The target was small ribosomal subunit protein bS6 from Desulfuromonas.

Target sequence: MRTYETIYIVHPEIVGDGYQAIVEKFKGILEGLKANVLKVDEWGTRKLAYPVKKQGRGTYVLMAYEAAADVIAELERRMRINENVIKFQTVLLENGYQETVPAAGETEGAEDVEEEVEDNE

Starting nanobody, numbered sequentially along the chain: QVQLVESVGGLVQPGDSLRLSCAASGPFFRLLNMAWFRQVPGKEREFVSHINHDGSTNYADSVEGRFTISRDSAKRTVYLQMNTLAPEDTAAYYCAAGLPFMRGPYDEDEYDSWGQGTLVTVSS

Structure prediction before any mutation:
């Protein structure tokens, strides 16, 4: 079991109950695959770098969860086939999930220095 | 939203080095693009440096070769190493965070979260 974060972007025309159904769908897919969902954050509709599927905007949803590595492939397969999800990306948290960090000046002793160079899945 | 706290800046001499840090609190640090901006009083904020969530970096022409941005995911911290400081580098420095897939790193409107700023003074 390892900790992952997935961001996905929902088509901006999907609003209200339709949008909430998508958020609940992907959370439910993770739960059905025996993942432990730690947090789901909805960051709202934003401009995109370039049109994706002819959309200049998209609605961002972020999920943090613990899962076996094969869960990621299935989650992303389900996102890829969903016509209302226009983009997604998953990153691995090598040091596990940390919800908050105390105010600057107090150290935790972590020595993880190389993950800035690459995103390990 | 993530909260960002910059380290204490300082007063330095021309040619000196200084390292700023920016501690992030909140979830999803690994997905964030992080940046430094600076503001001279009476001027608009200007881009200094950016590090993408995948580790790629960009620099303003005025600091390229002298400044280095890096991140430490375990400490949830981004750093700005400033070498060969000159009086023109005197400014309030701001840490910023934004979501992936942004239009570009240079526009402050692409960043959702900001630190309170820290003053760096290079004596003239």
């Amino acid at each position: 079991m390892r900790t992952y974060e997935t961001i996905y972007i929902v088509h901006p025309e999907i609003v209200g109950d339709g949008y909430q159904a998508i958020v609940e769908k992907f959370k439910g897919i993770l739960e059905g695959l025996k993942a432990n969902v730690l947090k789901v954050d909805e960051w709202g509709t934003r401009k995109l770098a370039y049109p994706v599927k002819k959309q200049g905007r998209g609605t961002y949803v972020l999920m943090a969860y613990e899962a076996a590595a094969d869960v990621i492939a299935e989650l992303e397969r389900r996102m890829r086939i969903n016509e209302n999800v226009i983009k997604f990306q998953t990153v691995l948290l090598e040091n596990g999930y940390q919800e908050t960090v105390p105010a600057a000046g107090e150290t935790e002793g972590a020595e993880d220095v190389e993950e800035e160079v690459e995103d390990n899945e | 939203q993530v909260q960002l706290v910059e380290s204490v800046g300082g007063l330095v001499q021309p040619g000196d080095s200084l390292r700023l840090s920016c501690a992030a609190s909140g979830p999803f640090f690994r997905l964030l693009n992080m940046a430094w901006f600076r503001q001279v009083p009476g001027k608009e904020r200007e881009f200094v440096s950016h590090i993408n969530h995948d580790g790629s970096t960009n620099y303003a022409d005025s600091v390229e070769g002298r400044f280095t941005i890096s991140r430490d995911s375990a400490k949830r911290t981004v750093y700005l190493q400033m070498n060969t400081l000159a009086p023109e580098d005197t400014a309030a420095y701001y840490c910023a965070a934004g979501l992936p897939f942004m239009r570009g790193p240079y526009d402050e409107d692409e960043y959702d979260s900001w630190g309170q700023g820290t003053l760096v003074t290079v004596s003239s």

All structures and binding outcomes here were computed, and none has been checked by experiment.

The first variant, Pro27Gly + Leu99Asp + Phe101Ser + Arg103Tyr, was predicted to be a worse binder than the starting design. In the binder's CDR1, Pro27 had rested against target Lys39. In CDR3, Leu99 had lain against the target's Trp43, Arg46 and Tyr60, Phe101 against its Ile7, Ile9, Lys87 and Gln89, and Arg103 against its Ala49. The variant could not be placed reliably, so its contacts were unknown. Trading two hydrophobic side chains for small polar ones probably cost packing, but no single edit could be blamed. The starting design remained the current lead.

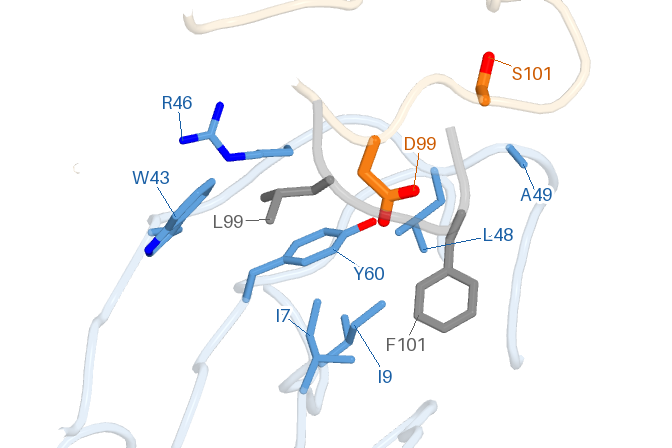
Leu99Asp and Phe101Ser laid onto the earlier pose near target Ile7, Ile9, Trp43, Arg46 and Tyr60, with old side chains in gray, new ones in orange and target residues in blue. Only one of the repeated predictions is pictured each time, with dashes for its possible hydrogen bonds; the discussion ignores those that don't recur across predictions.

Adding Arg103Lys to the binder was expected to leave binding about the same. The arginine had leaned on target Ala49, and lysine offered a similarly long, positive side chain, which may explain the tolerance. There was no dependable pose to show whether the contact survived, and the edit was not kept.

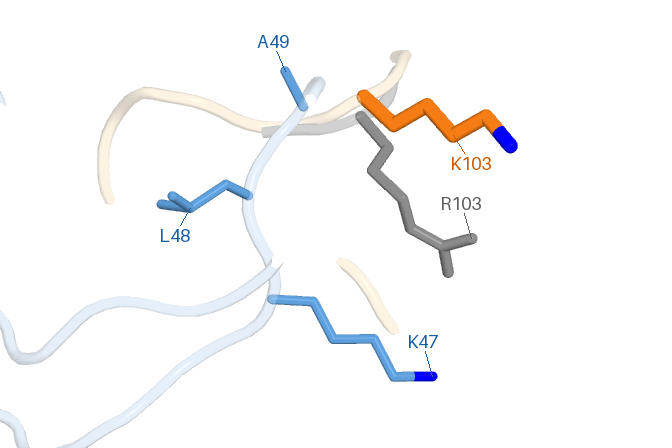
Arg103Lys laid onto the earlier pose, beside target Lys47, Leu48 and Ala49.

The Pro100Ile variant was modelled as binding less tightly than the current lead. This CDR3 proline had sat against target Ile7, while the isoleucine's position was uncertain. Both residues are hydrophobic, so the loss suggested that proline's compact ring, or its restraint on the backbone, mattered more than greasiness. Proline stayed.

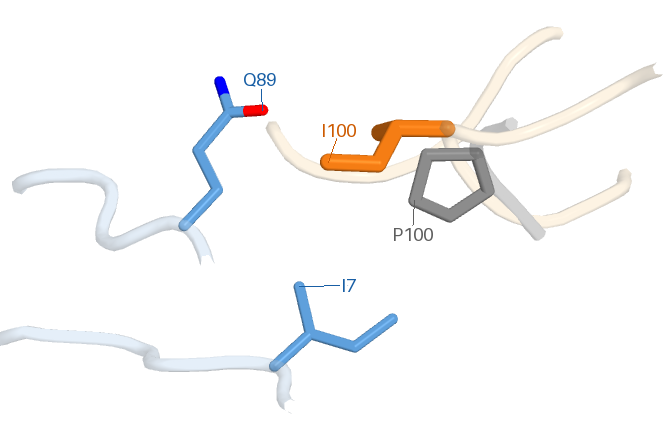
Pro100Ile with target Ile7 and Gln89.

His53Asn, in CDR2, gave a better predicted binder. The histidine had only grazed target Gln89, whereas the asparagine formed a hydrogen bond to it. Two side-chain amides pair readily because each can donate and accept, and that bond plausibly contributed to the gain, although the binder also shifted on the target. This variant became the current lead.

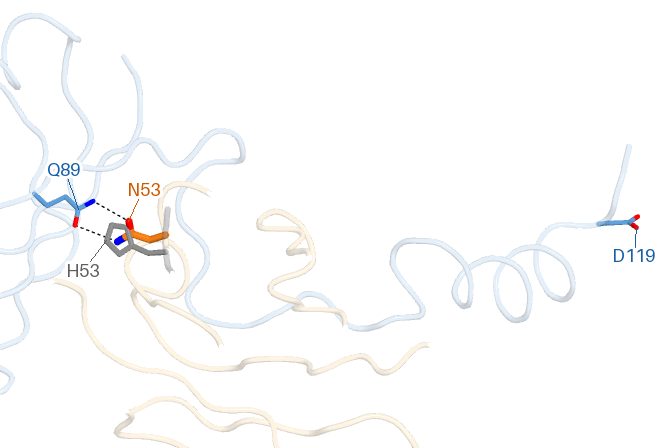
His53Asn with target Gln89 and Asp119.

Introducing Leu99Ser was predicted to make binding far weaker. The leucine had fitted against target Trp43, Arg46 and Tyr60, whose aromatic rings and long arginine stem make a good setting for an aliphatic side chain. No trustworthy pose emerged with serine, which was probably too short and polar to cover that surface. Leucine was retained.

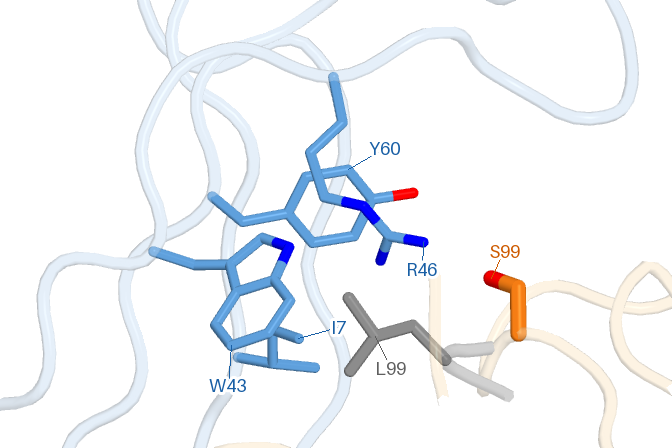
Leu99Ser among target Ile7, Trp43, Arg46 and Tyr60.

The Asp112Trp variant was computed to bind about as tightly as the current lead. This CDR3 position gave up a salt bridge to target Arg46 and instead laid an indole against target Trp43. As the pose moved, binder Phe101 gained contact with target Ile7, and binder Arg103 with target Tyr50. Against that, binder Leu99 lost target Arg46, and the backbone hydrogen bonds that the current lead made from Pro100 to target Tyr60 and from Phe101 to target Ala49 disappeared. Gains and losses seemed to cancel, and the edit was not carried forward.

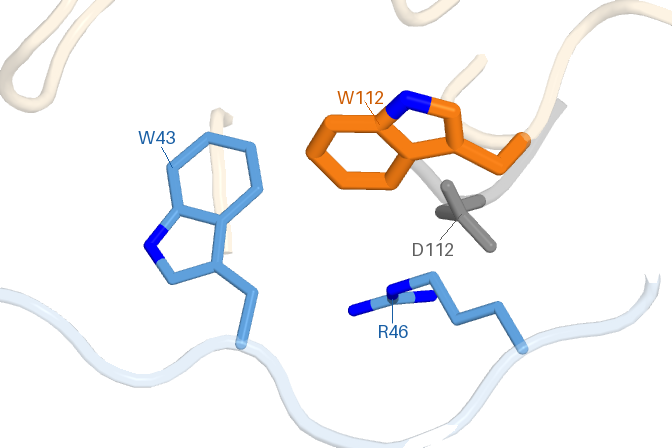
Asp112Trp beside target Trp43 and Arg46.

Arg30Phe, in CDR1, gave a worse binder in the prediction. The arginine had stretched across target Val91 and Leu93, but the phenylalanine met only Leu93. The pose shifted, and a new contact between binder Arg19 and target Glu115 evidently did not compensate. A long, flexible chain appeared to span these two aliphatic residues better than a rigid ring did, and the edit was dropped.

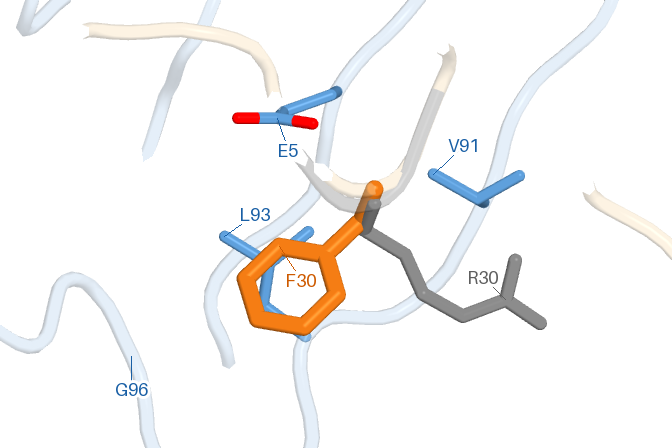
Arg30Phe with the old binder laid onto the new pose, near target Glu5, Val91 and Leu93.

Putting Phe28Arg into the binder was expected to weaken binding greatly. This CDR1 phenylalanine had been seated among target Glu5, Lys39, Asp41, Leu62, Met63 and Ala64. The arginine variant had no reliable placement. Despite the two acidic residues, the site seemed to favor a flat hydrophobic ring over a flexible positive charge. Phenylalanine stayed.

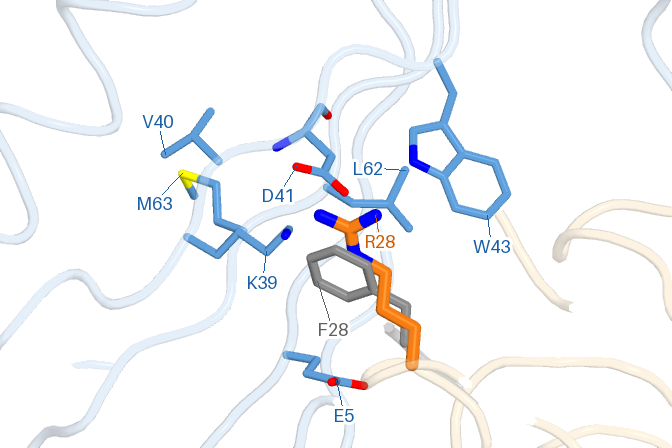
Phe28Arg laid onto the earlier pose, among target Glu5, Lys39, Asp41, Leu62 and Met63.

The Pro100Ile variant, now made with Asn53 in place, was predicted to bind far less tightly than the current lead. In this background the proline both touched target Ile7 and made a backbone hydrogen bond to target Tyr60. The isoleucine version again could not be positioned with confidence. Proline may have held the loop in the shape needed for that bond, which would fit the larger penalty this time. The current lead was unchanged.

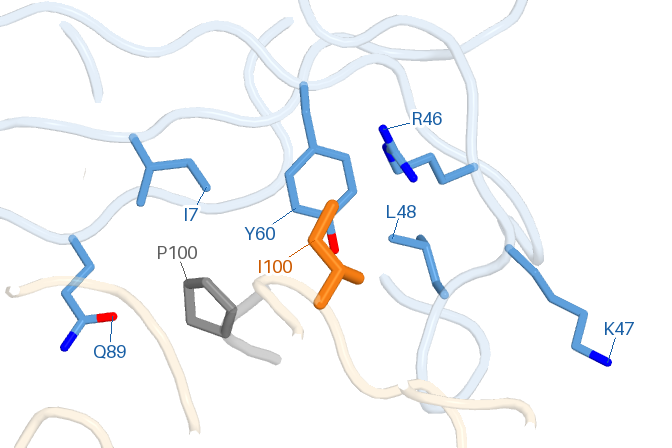
Pro100Ile laid onto the earlier pose, near target Ile7, Arg46, Tyr60 and Gln89.

Phe101Trp produced a far better predicted binder. In the current lead, the phenylalanine had contacted target Ile9 and Lys87, with a main-chain hydrogen bond to target Ala49. Tryptophan kept all of this and extended to target Ile7, Tyr60, Phe88 and Gln89. The pose adjusted too, bringing binder Gln1 and Asp112 against target Trp43, and the binder's framework Arg76 against target Gln98. The larger indole apparently covered a stretch of the target's sheet that a phenyl ring had left partly open. This variant became the current lead.

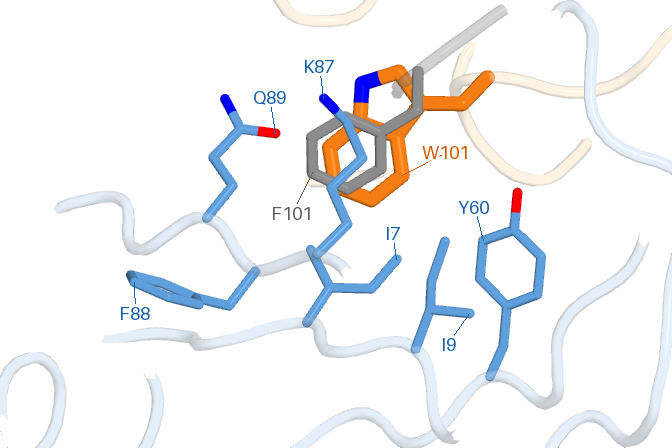
Phe101Trp with target Ile7, Ile9, Tyr60, Lys87, Phe88 and Gln89.

Adding Phe28Leu was predicted to make binding much weaker. The ring had still occupied its site between target Glu5, Lys39, Asp41 and the Leu62 to Ala64 strand, and with leucine the pose became uncertain. Taken with the arginine result, this suggested that hydrophobic character alone was insufficient, and that the site favored the size and flatness of the ring. The edit was discarded.

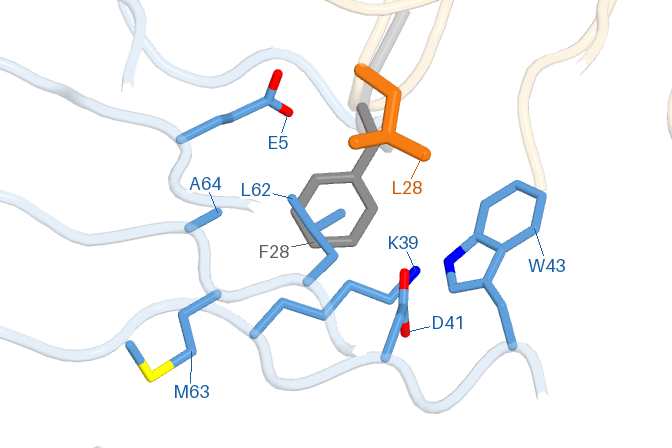
Phe28Leu among target Glu5, Lys39, Asp41, Leu62, Met63 and Ala64.

The Leu32Trp + Pro100Met + Trp101Met + Arg103Tyr variant was modelled as binding far less tightly than the current lead. Leu32, in CDR1, had touched target Trp43. Binder Pro100 and Trp101 had supplied packing across the sheet and backbone hydrogen bonds to target Tyr60 and Ala49, while binder Arg103 had lain along target Lys47, bonded main chain to main chain. No credible pose showed what replaced these contacts. Earlier variants made the loss of the proline and the tryptophan likely causes, but the edits could not be separated, and none was kept.

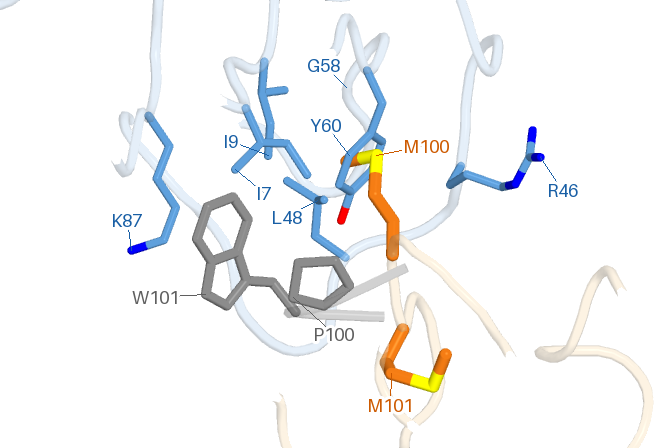
Trp101Met and Pro100Met laid onto the earlier pose, near target Ile7, Ile9, Tyr60 and Lys87.

Arg30Ser came out as a worse predicted binder. Where arginine had covered target Val91 and Leu93, serine only brushed those residues and target Glu5, and the pose shifted. The short side chain presumably could not replace the packing supplied by arginine's methylene groups. The current lead stood.

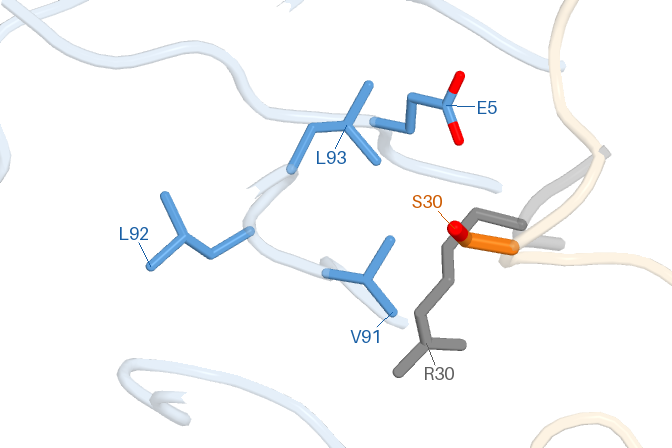
Arg30Ser near target Glu5, Val91, Leu92 and Leu93.

With Arg30Asn added, binding was expected to be weaker. Asparagine held on to target Leu93 but lost Val91, and a contact appeared elsewhere between binder Ser25 and target Thr100. Phenylalanine, serine and asparagine had each given up close contact with target Val91, which pointed to reach as arginine's useful property here. This edit was also left behind.

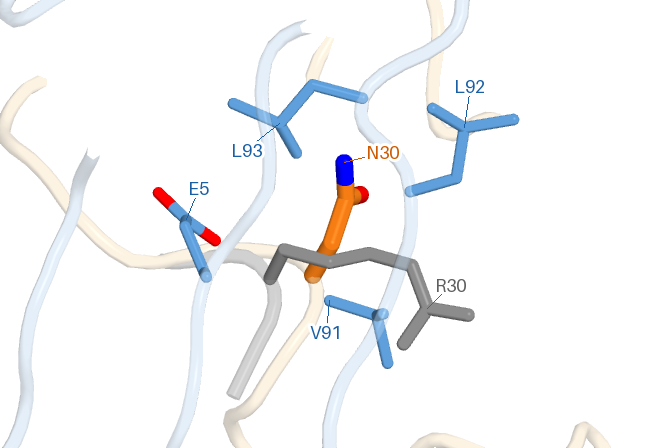
Arg30Asn near target Glu5, Val91, Leu92 and Leu93.

The Arg30Ser + Met102Ala + Arg103Val + Asp112Phe variant was predicted to bind more tightly than the current lead. Binder Ser30 again only skimmed target Glu5, Val91 and Leu93. In CDR3, Met102 had made glancing contact with target Lys47, Leu48, Ala49 and Tyr60, whereas Ala102 formed a backbone hydrogen bond to that tyrosine. Val103 lost the arginine's packing and main-chain bond with target Lys47 and only just reached target Ala49. Phe112 gave up the salt bridge to target Arg46 but stayed against target Trp43, now as an aromatic partner. Binder Trp101 also gained contact with target Tyr50.

Because Arg30Ser alone had been unfavorable, the gain probably came from the CDR3 edits, though none of them was isolated. Smaller side chains at binder positions 102 and 103 may have let the loop settle more closely. All four edits were carried into the current lead.

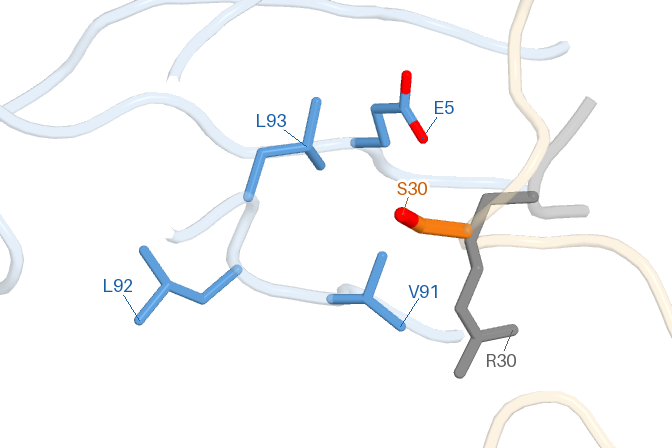
Arg30Ser in the combined variant, with target Glu5, Val91, Leu92 and Leu93.

Trp101Phe yielded a far worse predicted binder. The phenylalanine retained target Ile9, Lys87 and Gln89 and the main-chain bond to target Ala49, but it lost target Ile7, Tyr50, Tyr60 and Phe88 as the pose shifted. This reversal, in a different background, supported the inference that the breadth of the indole was what mattered. Tryptophan stayed.

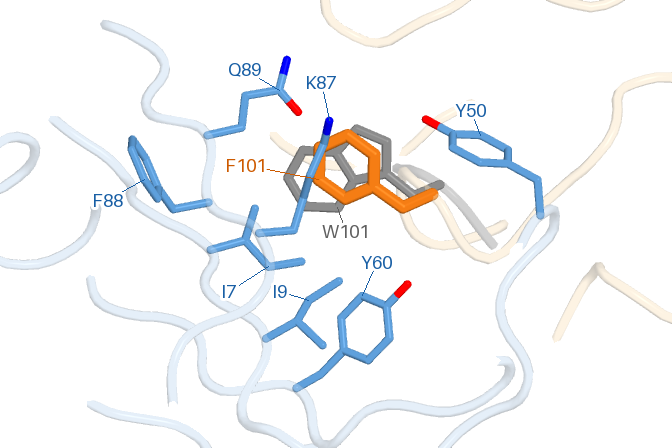
Trp101Phe with target Ile7, Ile9, Tyr50, Tyr60, Lys87, Phe88 and Gln89.

The best design overall therefore carried Arg30Ser + His53Asn + Phe101Trp + Met102Ala + Arg103Val + Asp112Phe. It was predicted to bind far better than the starting nanobody, and its interface was modelled with confidence.

Final sequence: QVQLVESVGGLVQPGDSLRLSCAASGPFFSLLNMAWFRQVPGKEREFVSHINNDGSTNYADSVEGRFTISRDSAKRTVYLQMNTLAPEDTAAYYCAAGLPWAVGPYDEDEYFSWGQGTLVTVSS

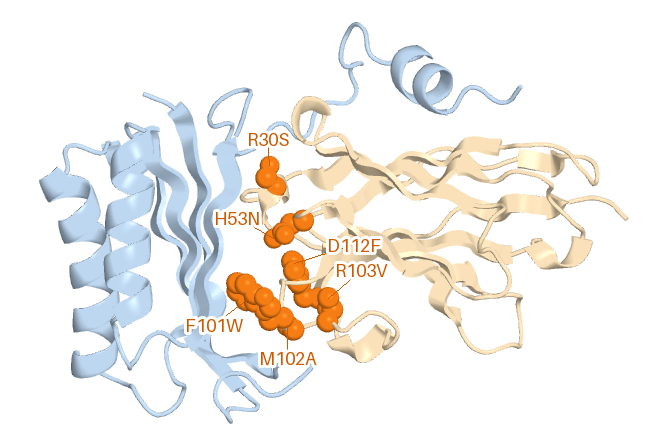
The whole final complex, with the target in pale blue, the binder in pale orange and the side chains that differ from the start as orange spheres.

The predictions favored a binder that covered the target's sheet with well-fitted hydrophobic side chains from both CDR1 and CDR3. The clearest preferences were phenylalanine at binder position 28, in the site around target Leu62, and tryptophan at 101, reaching across target Ile7, Ile9, Tyr60 and Lys87 to Gln89. Beside the tryptophan, they favored leucine at 99 against target Trp43, Arg46 and Tyr60, and proline at 100, probably to shape a loop whose backbone bonded to target Tyr60 and Ala49. Asparagine at 53 supplied a useful polar partner for target Gln89.

Other binder positions allowed more latitude. Position 112 could exchange its salt bridge for an aromatic contact with target Trp43, and smaller residues at 102 and 103 did well within a combination. Position 30 preferred arginine in every single-edit comparison, so the final serine should not be read as an improvement in itself. The changes to avoid, by these predictions, were replacing the ring at 28 with a charged or aliphatic side chain, making 99 small and polar, removing the proline at 100, and shrinking the indole at 101.